The target is a DUF695 domain-containing protein from Pseudomonadota.

Target sequence: MTTRAEALGRIVRTWKDEQRILWSYVPELPSQPARDATPWLTILRWEYDGSAHEGMPTAEANQHMLMLEAALGKIERPEFCVEAYRRIGAGIREFYFYIADRDKFLDEFNNCLAEDPRYPITLKFYKDEEWSELRDLISDFKDVT

Starting minibinder sequence: MSKEDRKKGAYAPVAADVKVERESPDTLVLFINTGGKTAIVRVPASLSSWSIIEAVARAVDELMRQ

In silico complex, binder last:
């Protein structure tokens, strides 16, 4: 029972006005084959009402987000869909992925959510062959202590 | 995009490096390092990723008060 896999991760807290924003990422780029195979930055944005909880989601909203995360976990795999980072705060939750193919991703994404509630999300896709979004995040937070 | 959120604010950002160990089927142990200080936090293994991130943020706040 003491056997475990160790996951190295970095969490950064920044402030926007008086509301905190939490960033979660692994401060390493994935392998070059994974990067070469996944040239589309995909941003999943979930806007929620944080007014009653200092910019944070309600327990019900968190439960629905857990369901969405489970669906995304079924899609994530090397050379198809790789999570880069996530951020939460000030009424916005965002997941940043790199994917291989927009149409195939949408097919799998919609199939995984077929029996789920309608989530208040938007998706946007950007060509980012160099993985600059994750590189910039790592660089921006490199010296934070 | 959230790039502006990374670079704005009157307060300096704070970071934590987190390692996770499963202590039992029901319990995860979080080893949290920030600013040279360390906290060890136990959470249910069933927590969502958001709840784990919040637990880390809370632990960082406590360490910064010391």
């Amino acid at each position: 029972m003491t056997t475990r896999a160790e996951a190295l991760g970095r969490i950064v807290r920044t402030w926007k006005d008086e509301q905190r924003i939490l960033w979660s990422y692994v401060p390493e780029l994935p392998s070059q084959p994974a990067r070469d195979a996944t040239p589309w930055l995909t941003i999943l944005r979930w806007e929620y009402d944080g007014s009653a909880h200092e910019g944070m989601p309600t327990a019900e909203a968190n439960q629905h987000m857990l369901m969405l995360e489970a669906a995304l976990g079924k899609i994530e795999r090397p050379e198809f869909c790789v999570e880069a980072y996530r951020r939460i705060g000030a009424g916005i939750r965002e997941f940043y992925f790199y994917i291989a193919d927009r149409d195939k991703f949408l097919d799998e994404f919609n199939n995984c959510l077929a029996e789920d509630p309608r989530y208040p999300i938007t998706l946007k896709f950007y060509k980012d062959e160099e993985w600059s979004e994750l590189r910039d995040l790592i660089s921006d937070f490199k010296d934070v202590t | 995009m959230s790039k502006e959120d990374r670079k704005k604010g009157a307060y300096a950002p704070v970071a934590a490096d987190v390692k996770v160990e499963r202590e039992s089927p029901d319990t995860l142990v979080l080893f949290i390092n920030t600013g040279g200080k360390t906290a060890i936090v136990r959470v249910p293994a069933s927590l969502s990723s958001w709840s784990i991130i919040e637990a880390v943020a809370r632990a960082v706040d406590e360490l910064m008060r010391q």

All structures and binding outcomes here are computed predictions, with no experiment behind them.

## Variant 1: p.Glu21Tyr

The predicted binding outlook for p.Glu21Tyr is likely neutral. Glu21, in the binder's first strand, has no lasting contact with the target. The tyrosine rests against target Ala5, and binder Ile52 gains contact with target Leu8. This extra packing brings no clear benefit, so the starting design remains the parent sequence.

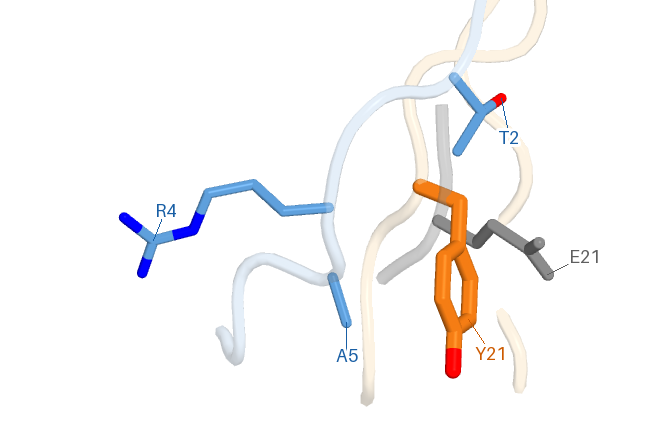
Close-up of p.Glu21Tyr, with the old side chain in gray, the new one in orange, and target Thr2, Arg4 and Ala5 in blue. These views use one predicted model apiece and draw its polar contacts as dashes; the description keeps to bonds found in a majority of the models.

## Variant 2: p.Ser49His

Carrying p.Ser49His, the binder is essentially unchanged in predicted binding. Ser49, in its second helix, hydrogen-bonds to target Glu69 and Arg86. Histidine keeps the bond to Arg86 and lies against it, but gives up Glu69, while binder Ile53 loses its own contact with Arg86. Gains and losses may cancel, and the substitution is not kept.

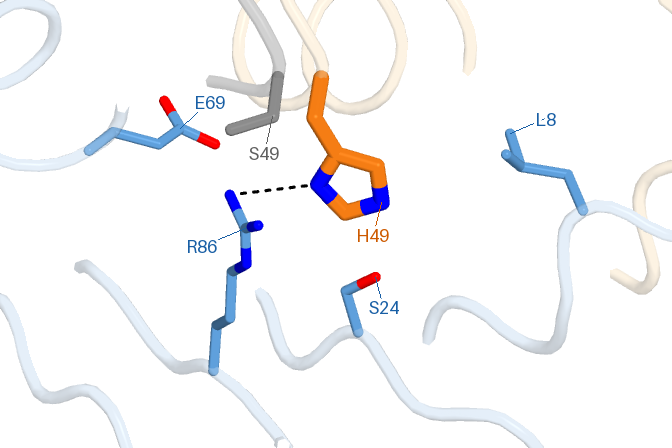
The p.Ser49His site with target Leu8, Ser24, Glu69 and Arg86.

## Variant 3: p.Lys8Arg

With p.Lys8Arg, the modelled binder appears to hold the target about as tightly as before. Lys8 lies in the loop after the binder's first helix and has no steady partner. Arginine preserves the positive charge and only grazes target Trp15, while binder Ser2 loses contact with target Trp23. Lysine stays.

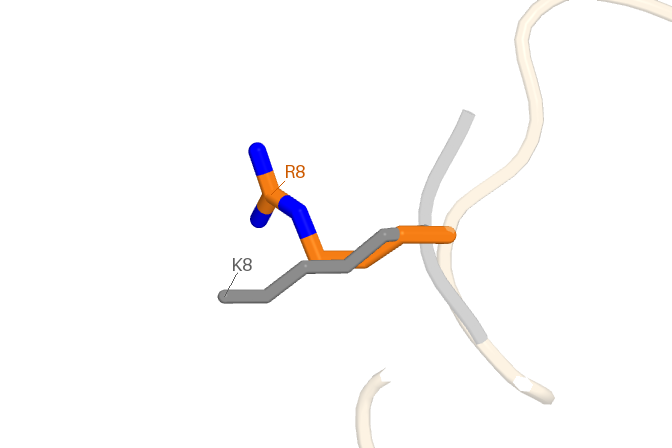
The p.Lys8Arg site, with no target residue near enough to be drawn.

## Variant 4: p.Lys8Tyr

It would seem that p.Lys8Tyr leaves predicted affinity where it was. An aromatic ring can bury considerable surface, but here it merely brushes target Trp15, Asp140 and Val144. That is apparently little advance on the unengaged lysine, and the parent sequence stands.

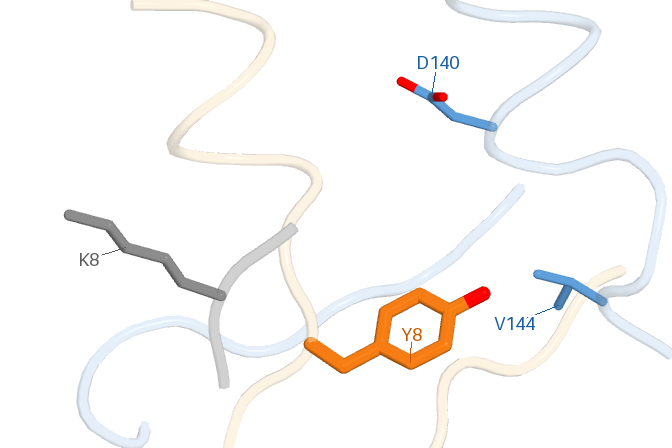
The p.Lys8Tyr site with target Asp140 and Val144.

## Variant 5: p.Pro13Val

The p.Pro13Val variant is expected to lose affinity for the target. Pro13, just before the binder's first strand, sits against target Thr14 and Val144. With valine, the complex cannot be modelled confidently, so there are no reliable new contacts to compare. Proline restricts the backbone and may hold this loop in a shape suited to binding. It is retained.

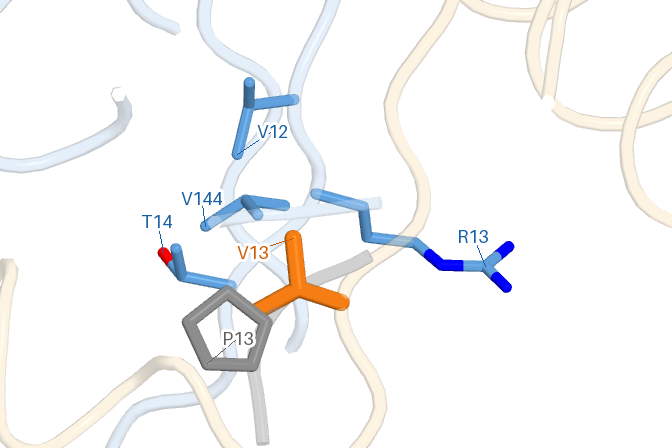
The p.Pro13Val site with target Val12, Arg13, Thr14 and Val144.

## Variant 6: p.Tyr11Phe

With p.Tyr11Phe introduced, computed affinity holds steady. Either ring at this binder loop position lies against target Trp15, which suggests that the tyrosine hydroxyl is dispensable. Elsewhere, binder Glu54 meets target Met56 and binder Asp5 parts from target Ile21. The substitution is not carried forward.

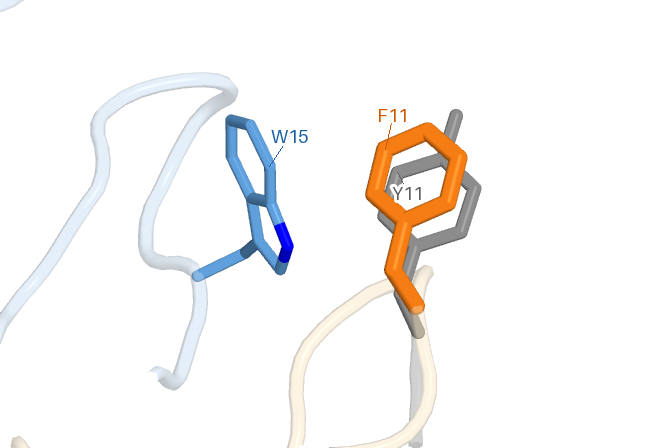
The p.Tyr11Phe site with target Trp15.

## Variant 7: p.Asp61Tyr

For p.Asp61Tyr, the predicted binding outlook is likely negative. Asp61, in the binder's second helix, forms a salt bridge with target Arg13. The variant has no dependable placement on the target, so the cause is uncertain, but replacing a complementary charge with a bulky neutral ring is a plausible one. Aspartate stays.

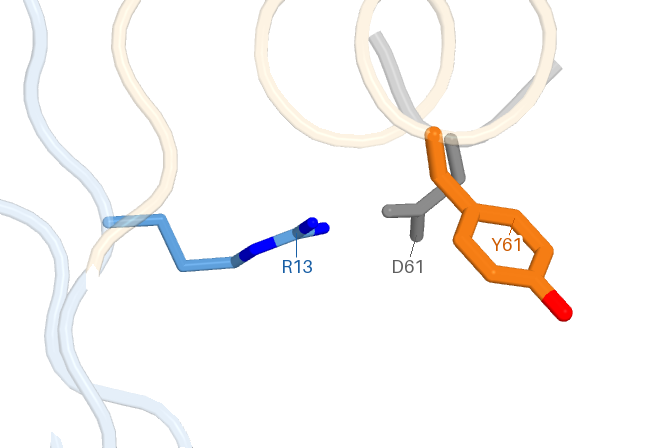
The p.Asp61Tyr variant laid onto the pose of the parent sequence, with target Arg13.

## Variant 8: p.Ala57Met

Carrying p.Ala57Met, the binder is improved in predicted binding relative to the parent sequence. Ala57, in its second helix, touches target Leu22, whereas methionine reaches target Arg13. Its long, flexible side chain may suit the hydrocarbon stretch of that arginine. The gain comes even though binder Trp50 loses contact with target Arg93, and binder Ile53 with target Ser24 and Arg86. This variant becomes the parent sequence.

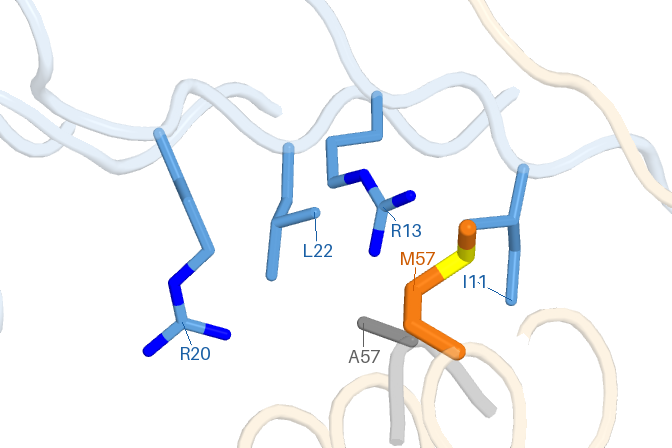
The p.Ala57Met site with target Ile11, Arg13, Arg20 and Leu22.

## Variant 9: p.Lys8Tyr

With p.Lys8Tyr, now on the Met57 background, the binder is predicted to bind about as tightly as the parent sequence. Lysine and tyrosine both just skim target Trp15 from the loop, and binder Ile53 regains contact with target Ser24. Binder position 8 again seems peripheral, and lysine is kept.

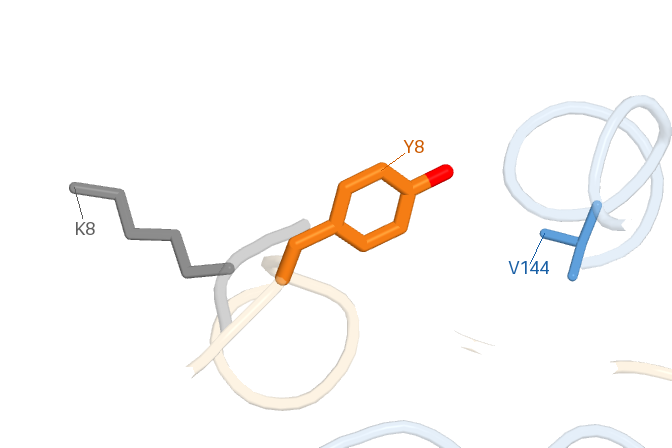
The p.Lys8Tyr site with target Val144.

## Variant 10: p.Val14Ser

Modelled affinity would seem to stay where it was after p.Val14Ser. Val14, in the binder's first strand, pairs with target Arg13 through a backbone hydrogen bond. Serine preserves this and adds a further hydrogen bond to the same residue. Polar groups must shed water to pair up, which may explain why the addition yields no net gain. Valine remains.

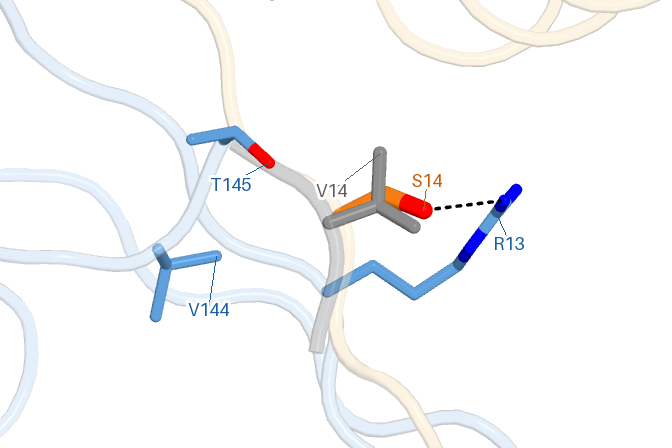
The p.Val14Ser site with target Arg13, Val144 and Thr145.

## Variant 11: p.Pro13Leu

The p.Pro13Leu variant is predicted to lose a great deal of affinity. Leucine makes a backbone hydrogen bond with target Arg13, but the proline's packing against target Thr14 and Val144 disappears, and binder Tyr11 leaves target Trp15. Since valine also fares worse, the loop probably depends on proline's shape and rigidity more than on hydrophobicity alone. The substitution is dropped.

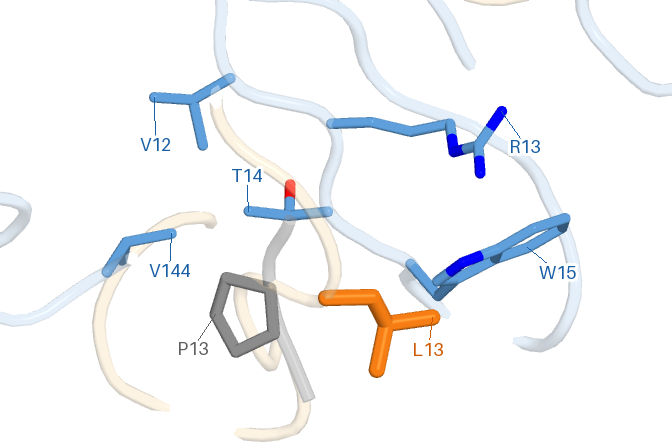
The p.Pro13Leu site with target Val12, Arg13, Thr14, Trp15 and Val144.

## Variant 12: p.Val20Tyr

With p.Val20Tyr in place, predicted affinity holds steady. Val20, in the binder's first strand, has only glancing contact with target Ala5, Glu6 and Ala7. Tyrosine lies against target Arg4 and Ala5 and hydrogen-bonds to their backbone. Binder Lys7 also gains a salt bridge with target Asp140, and binder Tyr11 a backbone bond with target Trp15, while binder Pro13 loses target Thr14. The contacts do not explain the lack of improvement, and the parent sequence stands.

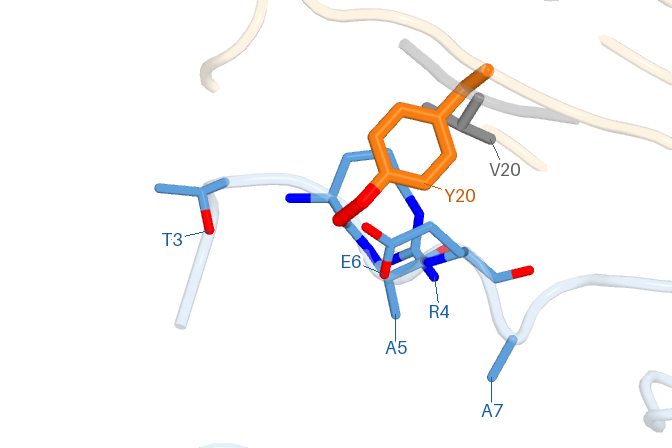
The p.Val20Tyr site with target Thr3, Arg4, Ala5, Glu6 and Ala7.

## Variant 13: p.Lys3Ala

The computed binding outlook for p.Lys3Ala is likely neutral. Lys3, in the binder's first helix, leans on target Asp136 and forms a salt bridge with it, and alanine does neither. Meanwhile, binder Glu21 and Arg22 pick up target Ala5 and Thr3, respectively. These contacts may compensate, or the bridge may be worth little. Lysine is retained.

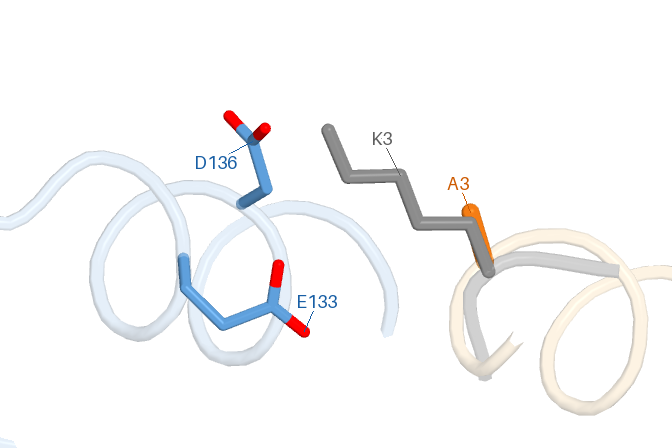
The p.Lys3Ala site with target Glu133 and Asp136.

## Variant 14: p.Ser51Gln

Carrying p.Ser51Gln, the binder improves on the parent sequence in predicted binding. Ser51, in its second helix, has no stable partner, but the longer glutamine hydrogen-bonds to target Asn62. Hydrogen bonds also appear from binder Trp50 to that asparagine, from binder Ser49 to target Arg93 and, through backbone, from binder Asp5 to target Thr14. Binder Asp5 and Trp50 lose packing with target Ile21 and Leu22, respectively. The richer polar network plausibly accounts for the gain, and Gln51 joins Met57 in the parent sequence.

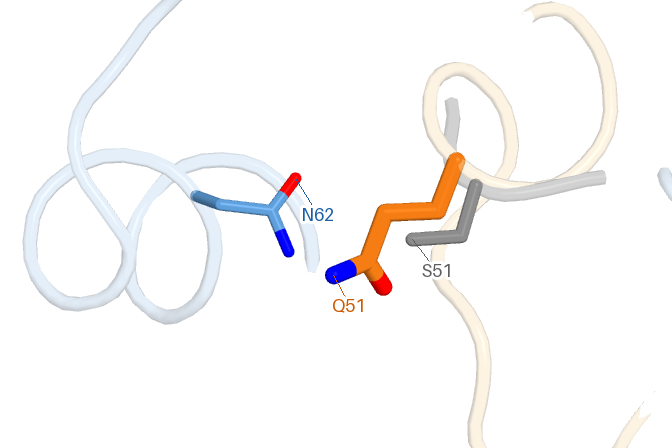
The p.Ser51Gln site with target Asn62.

## Variant 15: p.Ile53Ala

With p.Ile53Ala, the modelled binder appears to bind far more tightly. Ile53, in its second helix, contacts target Ile11, Leu22 and Ser24. Alanine keeps Ile11 and Leu22, while binder Glu54 now reaches target Leu22 and binder Met57 reaches target Val12. The branched isoleucine may have been crowding the interface, so that a small, helix-favoring residue lets its neighbors settle against the target's strands. The substitution is carried forward.

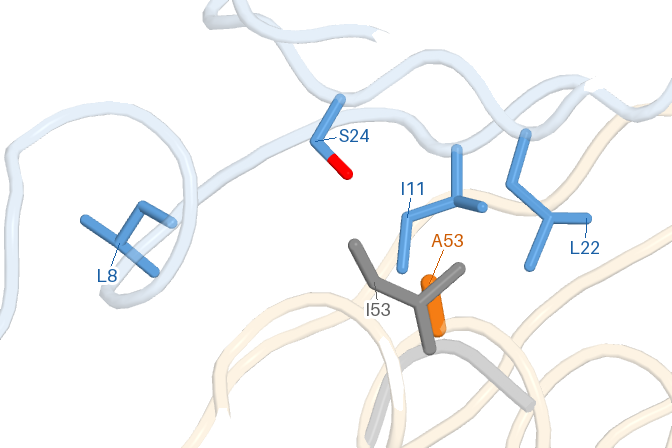
The p.Ile53Ala site with target Leu8, Ile11, Leu22 and Ser24.

## Variant 16: p.Val20Leu

It would seem that p.Val20Leu leaves computed affinity about the same. Valine in this binder strand only brushes target Glu6 and Ala7, and leucine makes no sustained contact. Together with the tyrosine result, this suggests a tolerant position at the edge of the interface. Valine stays.

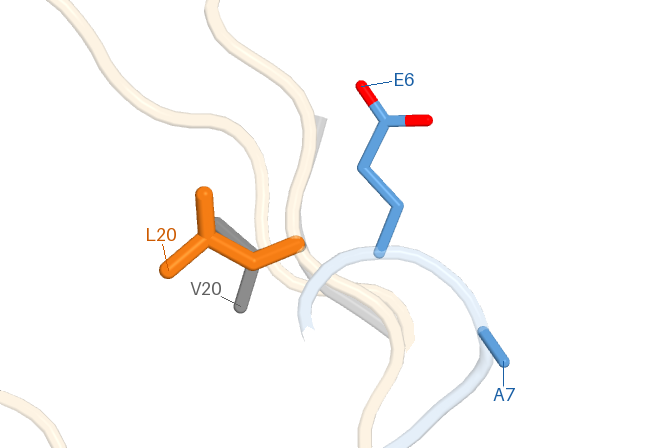
The p.Val20Leu site with target Glu6 and Ala7.

## What the target wants from a binder

The best design is p.Ser51Gln/p.Ile53Ala/p.Ala57Met, which has a confidently modelled interface and is predicted to bind far better than the start.

Final sequence: MSKEDRKKGAYAPVAADVKVERESPDTLVLFINTGGKTAIVRVPASLSSWQIAEAVMRAVDELMRQ

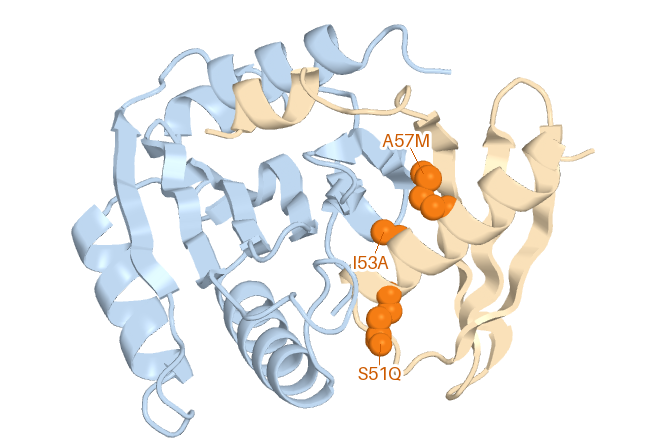
The whole final complex, with the target in pale blue, the binder in pale orange and the side chains that differ from the start as orange spheres.

The predictions favor a binder strand that pairs with the target's own, with binder Val14, Ala16 and Val18 bonding backbone to backbone with target Arg13, Ile11 and Gly9. In the preceding binder loop, they favor proline at position 13 and accept tyrosine or phenylalanine at 11, against target Trp15. In the first helix, binder Asp5 pairs with target Lys16 and Arg87, and binder Arg6 with target Glu133 and Asp140, although no variant tests these two positions.

Along the binder's second helix, the predictions favor a small side chain at 53, facing target Ile11 and Leu22, and a long hydrophobic one at 57 with an acidic one at 61, both meeting target Arg13. Glutamine is favored at 51, but its bond to target Asn62 is not among the final contacts, so its benefit may be indirect. Nearby, binder Ser49 bonds to target Glu69, Arg86 and Arg93, and binder Trp50 nestles against target Met56, Pro57, Asn62 and Ile88.

The predictions argue against replacing binder Pro13 with valine or leucine, trading Asp61 for tyrosine, or keeping isoleucine's bulk at 53. The substitutions tried at binder positions 3, 8, 11, 14, 20, 21 and 49 make little difference, even where they add contacts.